Sequential Mutations in a Minibinder Designed Against HisH

The target is the imidazole glycerol phosphate synthase subunit HisH from Bacteria, and the binder is a minibinder of 80 residues.

Target sequence: MVATGTANVASVVAAFERLGARPRPVERADEVRTCERLVLPGVGAFGAAARGLVERGLFEPLRERIASGGRTLAICVGMQLLFEGSEESPDATGLGILPGRLERFDDALEVPQMGWNRMEAAPGCRWLETGWVYFANSFRRAAEPGPLDEPLSRGAHAEYGGRFLAGCEWNECLACQFHPELSGAVGRRILARWWEE

Starting binder sequence: DDEEKELLKQFIKILKDVEDLFEELVENGENLTPQEINMKLTALFQDKMFDVLGDDDDEDWEIADFYVQEFFKALMKKYA

Computed backbone of the complex, before any changes:
Amino acid sequence: MVATGTANVASVVAAFERLGARPRPVERADEVRTCERLVLPGVGAFGAAARGLVERGLFEPLRERIASGGRTLAICVGMQLLFEGSEESPDATGLGILPGRLERFDDALEVPQMGWNRMEAAPGCRWLETGWVYFANSFRRAAEPGPLDEPLSRGAHAEYGGRFLAGCEWNECLACQFHPELSGAVGRRILARWWEE
Amino acid sequence: DDEEKELLKQFIKILKDVEDLFEELVENGENLTPQEINMKLTALFQDKMFDVLGDDDDEDWEIADFYVQEFFKALMKKYA
């Protein structure tokens, strides 16, 4: 598990321990490249998370792992880092694996989105399913005007003042804007499928 | 109906634990944002509610999650 210096790692660890896993922190580039399953959790600011990965020498190893199809789960800010950048931190560059930038929700809404929202998973998802999941984010990958290109079109989407990407999967990677570790039975099933399959 | 009453009783107890954590975070939390507070409360709720509901019964989970969301909104508004 690659930590971003946020406070929520404990919930992710607990969720995987319930599945019988023994998650441990990953600090070295060779571990990022070679571990069988990698989790990139995160909360907080996009730019601080991106800079932290650069400073720890993990930015390029993560990009290489995910581009080559290494089994990876990215949660919340971890998912956002897969994109090209974010309005939250205009000077920071993401990994650029997925197209587009994160944009702030409209000020007419309550921002951040905090709480349960229903996402709809596209037919044929390997890990994602339709259901109610917990979000805690101010920035998201908008899906309007749509539709988005693959792999984003095959993911899960939700609405909060407009349609946005709730999660996506491609190759051996799963990215969730929501927090599956805080999302009840739906979240636990998604984690179990990703862990075991 | 007795089963529903027991579930409600356990749920209310969990909400009290959540409220106690909220008060602790507001008093002793350094510079926690409302988002960070909400996430910590949600983590406690999910952990304790797992002991009550387990992995099964999506309908009960949806009901519990809805009501706790309203409870959190009320807590956060009180100290906003």
């Amino acid at each position: 598990m690659v930590a971003t210096g946020t406070a929520n790692v404990a919930s992710v660890v607990a969720a995987f321990e319930r599945l019988g896993a023994r998650p441990r922190p990953v600090e070295r580039a060779d571990e990022v490249r070679t571990c069988e399953r990698l989790v990139l959790p995160g909360v907080g600011a996009f730019g601080a998370a991106a800079r932290g990965l650069v400073e720890r020498g993990l930015f390029e190893p993560l990009r290489e792992r995910i581009a080559s199809g290494g089994r990876t789960l990215a949660i919340c800010v971890g998912m956002q880092l897969l994109f090209e950048g974010s309005e939250e931190s205009p000077d920071a560059t993401g990994l650029g694996i997925l197209p587009g930038r994160l944009e702030r929700f409209d000020d007419a809404l309550e921002v951040p989105q905090m709480g349960w929202n229903r996402m709809e998973a596209a037919p044929g998802c390997r890990w994602l399913e339709t259901g109610w999941v917990y979000f805690a984010n101010s920035f998201r990958r908008a899906a309007e005007p749509g539709p988005l290109d693959e792999p984003l079109s095959r993911g899960a989407h939700a609405e909060y003042g407009g349609r946005f990407l709730a999660g996506c999967e491609w190759n051996e990677c799963l990215a969730c804007q929501f927090h599956p570790e805080l999302s009840g039975a739906v979240g636990r099933r998604i984690l179990a499928r990703w862990w075991e399959e | 109906d007795d089963e529903e009453k027991e579930l409600l009783k356990q749920f209310i107890k969990i909400l009290k634990d959540v409220e106690d954590l909220f008060e602790e975070l507001v008093e002793n939390g350094e510079n926690l944002t409302p988002q960070e507070i909400n996430m910590k409360l949600t983590a406690l709720f999910q952990d304790k509610m797992f002991d009550v509901l387990g992995d099964d019964d999506d309908e009960d989970w949806e009901i519990a999650d809805f009501y706790v969301q309203e409870f959190f909104k009320a807590l956060m508004k009180k100290y906003a």

All structures and all effects of mutations reported here were computed from models of the complex; none was measured by experiment.

Q46D, in helix 2 of the binder, was evaluated for its effect on binding to the target, and the predicted call is favorable. In the starting design, Q46 lay against target L182, and its side chain hydrogen-bonded to the backbone of target G184. D46 kept both contacts and added a salt bridge with target R188. The gain probably reflects the negative charge of aspartate, which suits a neighboring arginine. There was some exchange nearby: binder D55 lost its own salt bridge with R188, while T42 and V68 came into contact with target W116. Q46D was carried forward.

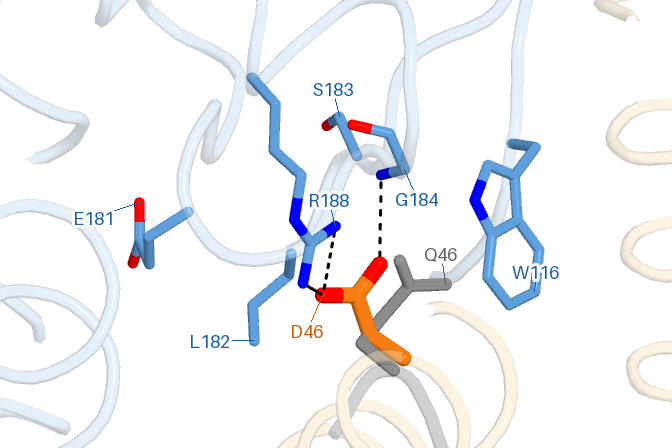
Close-up of Q46D with target residues W116, E181, L182, S183, G184 and R188; the old side chain is gray, the new one orange and the target's residues blue. The close-ups each come from a single predicted structure, whose polar contacts are dashed; the text goes by what most predictions agree on, which may be fewer bonds.

The next design combined M39I and F50M, both in helix 2. Carrying the pair, the binder is predicted to attach to the target much less firmly. M39 had been in contact with target V43, Y134, A136 and H179, and F50 with the side chain of target R188. With both mutations present, the model gave no reliable placement for either new residue, so there are no new contacts to compare. All four side chains are nonpolar, and polarity alone therefore does not account for the loss. Nor can it be assigned to one of the two mutations. The best design so far remained the one with Q46D.

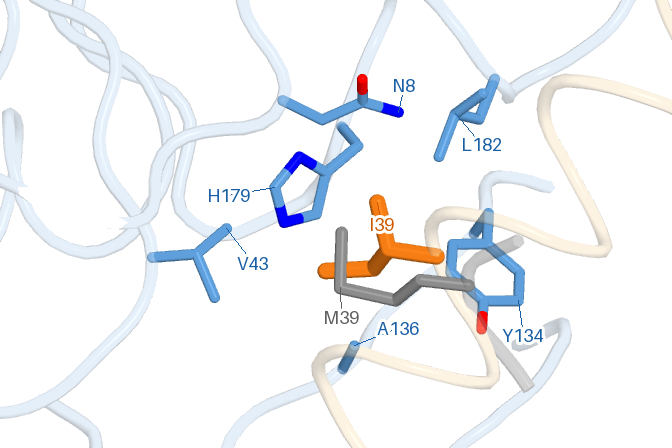
Close-up of M39I with target residues N8, V43, Y134, A136, H179 and L182.

It seems that Q69K, in helix 3, when placed in the best design so far, is strongly unfavorable to predicted binding. Q69 rested against target W116, and its side chain hydrogen-bonded to the backbone of that same residue. The position of K69 could not be modeled with confidence, so the fate of these contacts is unknown. A plausible reason is that lysine replaces a neutral amide with a longer, positively charged chain that is less suited to this place beside a tryptophan. The mutation was not kept.

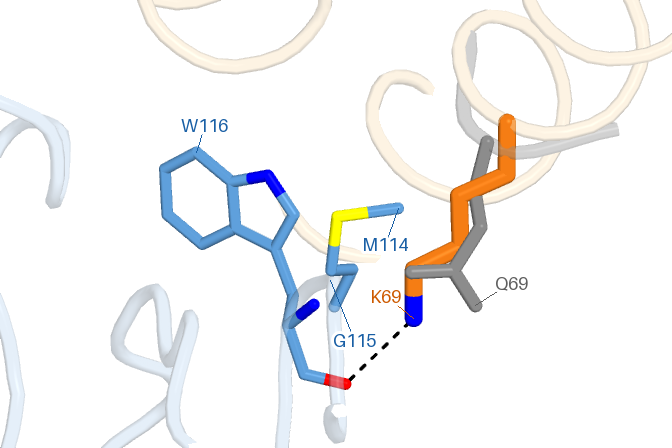
Close-up of Q69K with target residues M114, G115 and W116.

When V68A, also in helix 3, was modeled, the complex with the target was predicted to be stabilized. V68 touched target W116, and the smaller A68 still did. Elsewhere, binder T42 gained contact with target L182, while Q35 lost its contacts with target P112 and M114. These changes do not clearly explain the improvement. At most, they suggest that a small nonpolar side chain is sufficient at this point beside W116. V68A joined Q46D in the best design so far.

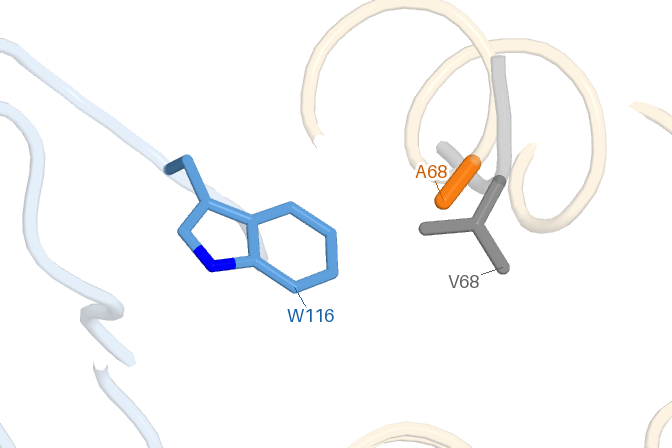
Close-up of V68A with target residue W116.

A43M and F45H, both in helix 2, were tested together. On the matter of this pair, predicted binding suffers badly. A43 had made only slight contact with target S11 and L182, whereas F45 lay against target W116. Neither M43 nor H45 could be placed dependably in the model. Methionine is much bulkier than alanine, and histidine is more polar than phenylalanine; either change may have been harmful, but the two were not separated. The best design so far was unchanged.

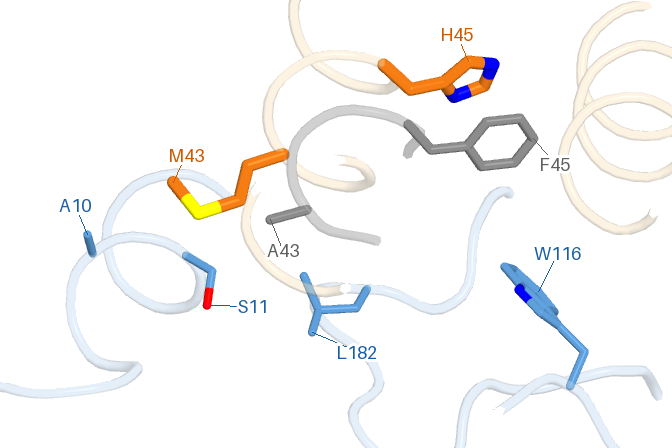
Close-up of A43M and F45H with target residues A10, S11, W116 and L182.

F50Y, in helix 2, was evaluated for its effect on binding to the target, and the predicted call is neutral. F50 was in contact with target R188. Y50 kept that contact and also reached target R18. The two side chains are both aromatic and similar in size, which may be why the exchange made so little difference, and the additional arginine contact brought no predicted benefit. F50 was retained.

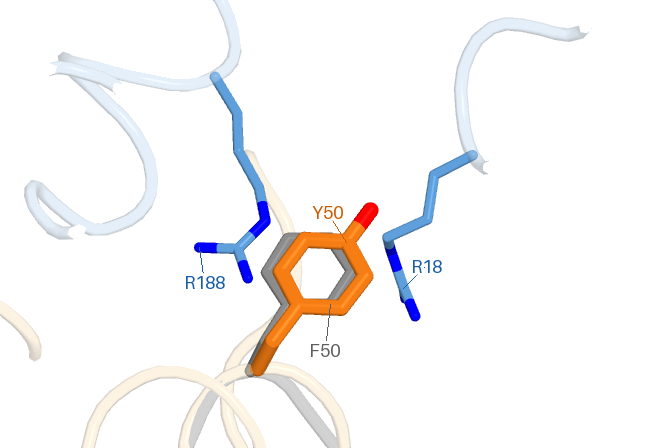
Close-up of F50Y with target residues R18 and R188.

Carrying W61L, in helix 3, the binder is predicted to attach to the target far less firmly. W61 covered target G184 and A185; L61 touched only G184. The disturbance also extended beyond this position, since binder T42 lost target W116 and L182, and F45 lost W116. A new hydrogen bond from binder K73 to the backbone of target M114 did not compensate. Leucine is smaller than tryptophan and lacks its aromatic surface, which probably left this part of the target less well covered. W61 stayed in place.

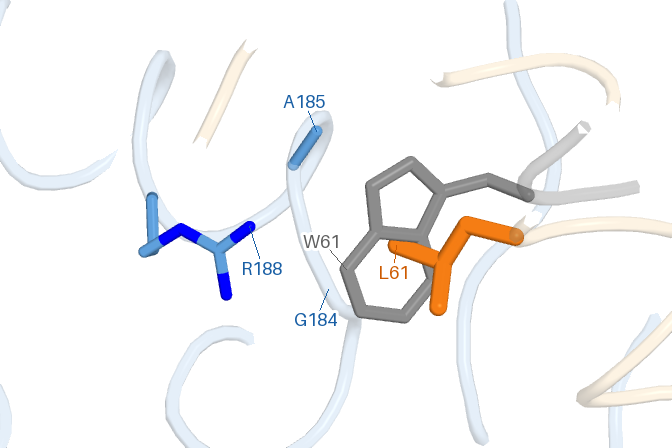
Close-up of W61L with target residues G184, A185 and R188.

A further design paired Q35Y in helix 2 with G54A in the loop that follows. It seems that this pair, when placed in the best design so far, is unfavorable to predicted binding. Q35 touched target A136, and its side chain hydrogen-bonded to the backbone of that residue. Y35 touched P112, M114 and A136 of the target but lost the hydrogen bond. G54 had only grazed target A185, and A54 had no lasting contact. Binder D46 also lost its salt bridge with target R188, although D55 formed one with the same arginine. The lost polar contacts may have outweighed the broader tyrosine surface, but the share of each mutation is unknown. Neither was kept.

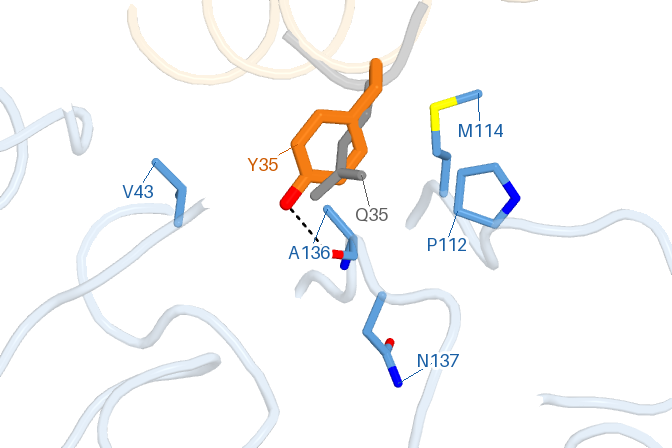
Close-up of Q35Y with target residues V43, P112, M114, A136 and N137.

When N38H, in helix 2, was modeled, the complex with the target was predicted to be stabilized. N38 lay against target M114 and hydrogen-bonded to target Y134. H38 retained both interactions and also rested against Y134. Histidine can hydrogen-bond as asparagine does while offering an aromatic ring, a likely advantage beside a tyrosine. The loss of contact between binder T42 and target L182 did not cancel the gain. N38H was added to Q46D and V68A.

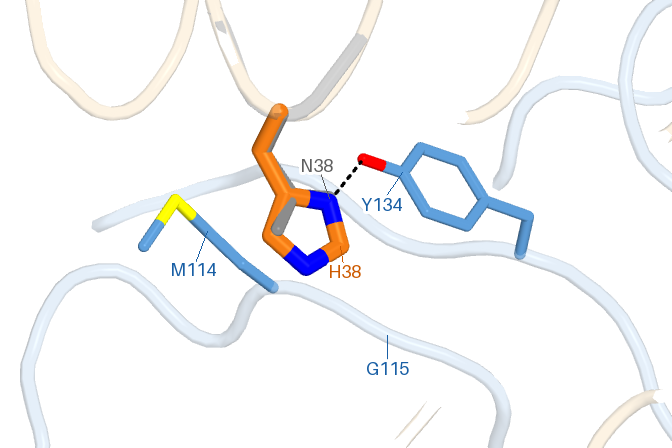
Close-up of N38H with target residues M114, G115 and Y134.

On the matter of E62D, in helix 3, predicted binding is essentially unaffected. E62 was in contact with target W132, and D62 remained so. Both residues are acidic and differ only in length, which fits the small effect. A salt bridge appeared between binder D47 and target R18, but it came with no clear predicted gain. E62 was kept.

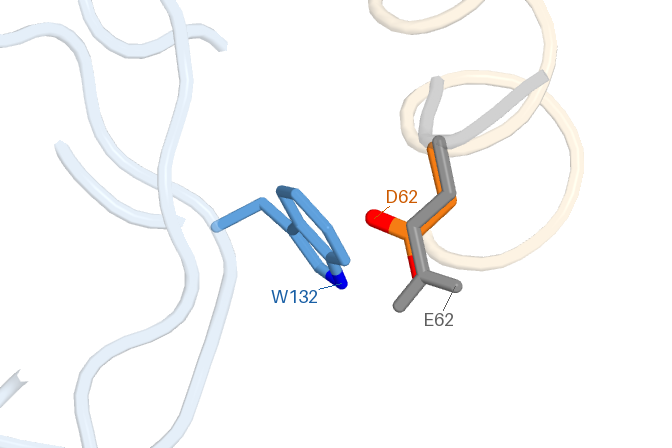
Close-up of E62D with target residue W132.

D55T, in the loop before helix 3, and D65I, within helix 3, were evaluated together for their effect on binding to the target, and the predicted call is favorable. D55 touched target A185, and its backbone hydrogen-bonded to target R189. T55 kept both interactions and added contact with R188. D65 lay against target W116, as did I65 after it. Binder D47 also formed a salt bridge with target R18. Replacing a charged side chain with a nonpolar one beside tryptophan may have helped, but the gain belongs to the pair, since neither mutation was tested alone. Both were carried forward.

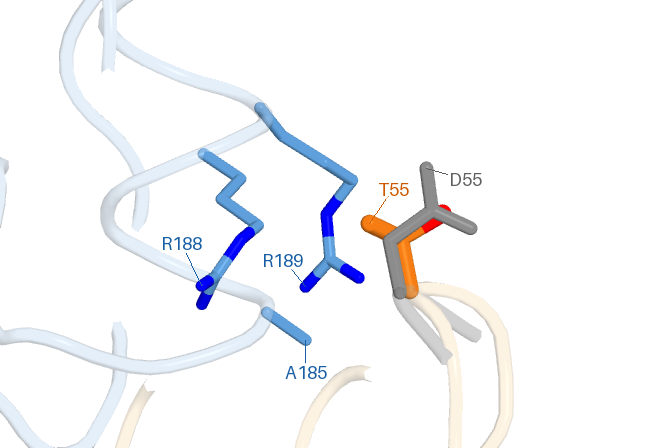
Close-up of D55T with target residues A185, R188 and R189.

Carrying T42A plus F50G, both in helix 2, the binder is predicted to attach to the target with about equal firmness. T42 touched target W116 and Y134 and hydrogen-bonded to Y134; A42 kept the contacts but not the hydrogen bond. F50 lay against target R188, which G50 only brushed. Meanwhile, the backbone of D46 gained a hydrogen bond to R188, and W61 touched that arginine. Such gains may have offset the losses, although the pair alone cannot show whether two opposing effects were hidden. The best design so far did not change.

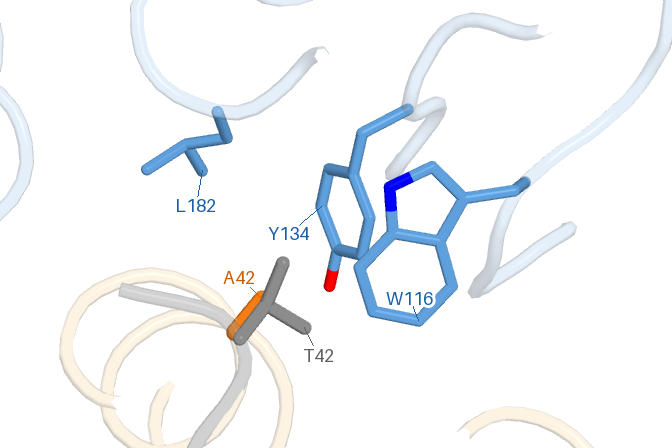
Close-up of T42A with target residues W116, Y134 and L182.

It seems that F50G alone, when placed in the best design so far, is inconsequential for predicted binding. The large contact of F50 with target R188 shrank to a slight one, and T55 lost target A185. The backbone of D46 again gained a hydrogen bond to R188, which may have compensated. Here the aromatic ring appears dispensable. F50 was nevertheless retained, as the change brought no improvement.

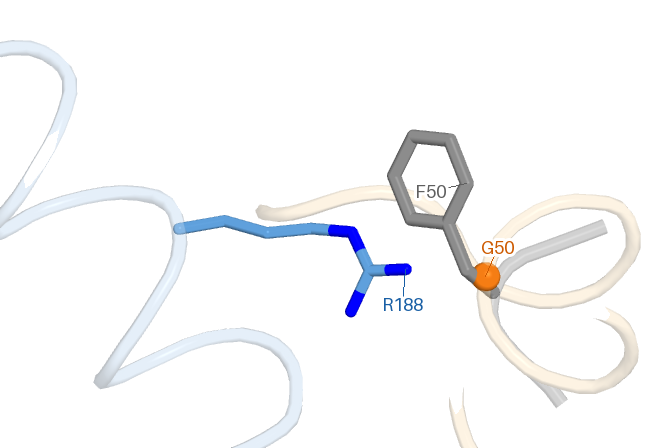
Close-up of F50G with target residue R188.

When L7N, in helix 1, was modeled, the complex with the target was predicted to be largely unaffected. Neither L7 nor N7 had a lasting contact with the target, so even a change from a nonpolar to a polar side chain had little to act on at the interface. L7 was kept.

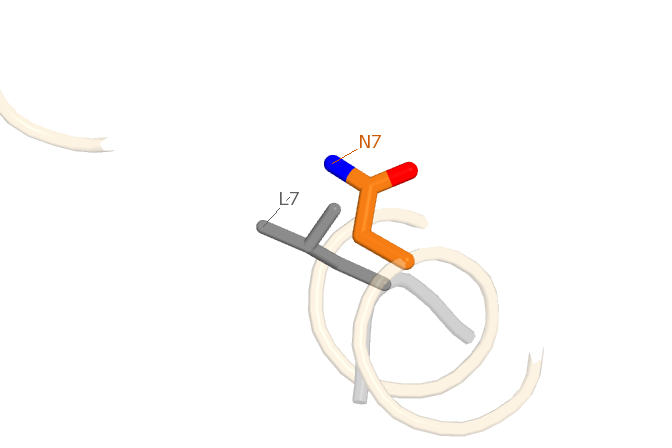
Close-up of L7N, with no target residue close enough to be drawn.

On the matter of T42A alone, predicted binding is about the same. A42 still touched target W116 and Y134, but the hydrogen bond to Y134 was gone, and binder A68 no longer touched W116. The retained contacts may be what matters most here, with the hydrogen bond adding little. T42 was left in place.

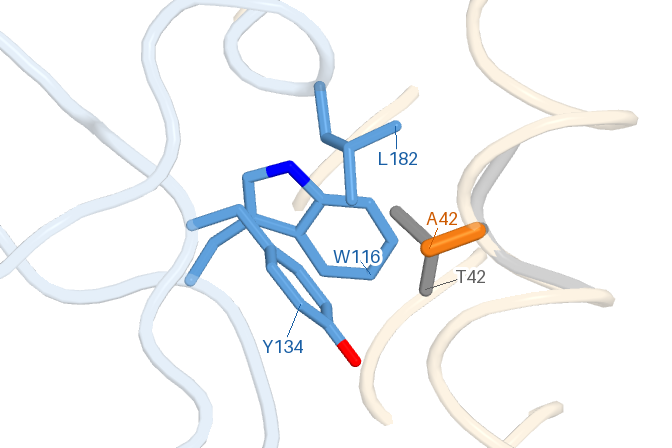
Close-up of T42A with target residues W116, Y134 and L182.

The best design overall carries Q46D + V68A + N38H + D55T + D65I, and it is predicted to bind far better than the starting design.

Final binder sequence: DDEEKELLKQFIKILKDVEDLFEELVENGENLTPQEIHMKLTALFDDKMFDVLGTDDDEDWEIAIFYAQEFFKALMKKYA

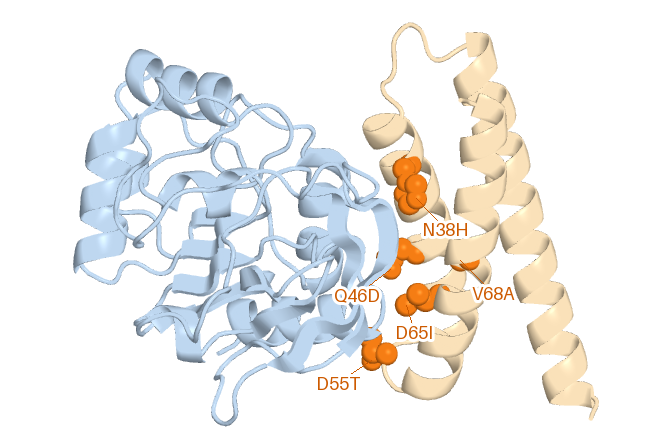
The whole final complex, with the target in pale blue, the binder in pale orange and the side chains that differ from the start shown as orange spheres.

The predictions favor a binder that covers target W116 with a largely nonpolar surface. In the final model, T42, F45, I65, A68, Q69 and F72 all touch this tryptophan. A small side chain is favored at 68, and isoleucine at 65 is acceptable, though its benefit was not separated from that of D55T. Q69 should keep its neutral amide, as lysine there was strongly disfavored.

Near target M114, Y134 and A136, the predictions favor histidine at 38, which combines an aromatic ring with a hydrogen bond. Q35 and M39 are best left alone, although the evidence against Q35Y and M39I comes only from paired mutations. The same caution applies to A43 and F45.

Around the target's arginines, acidic side chains are favored where they can form salt bridges: D46 with R188, D47 with R18 and D58 with R189. D58 also lies close to the like-charged E129, so additional acid there would be a risk. Acid is not needed everywhere, since threonine was accepted at 55 as part of a favorable pair. W61 should remain a large aromatic residue over target G184 and A185. Positions 42 and 50 are more tolerant: alanine at 42, and tyrosine or glycine at 50, changed little, which leaves them open to adjustment for other purposes.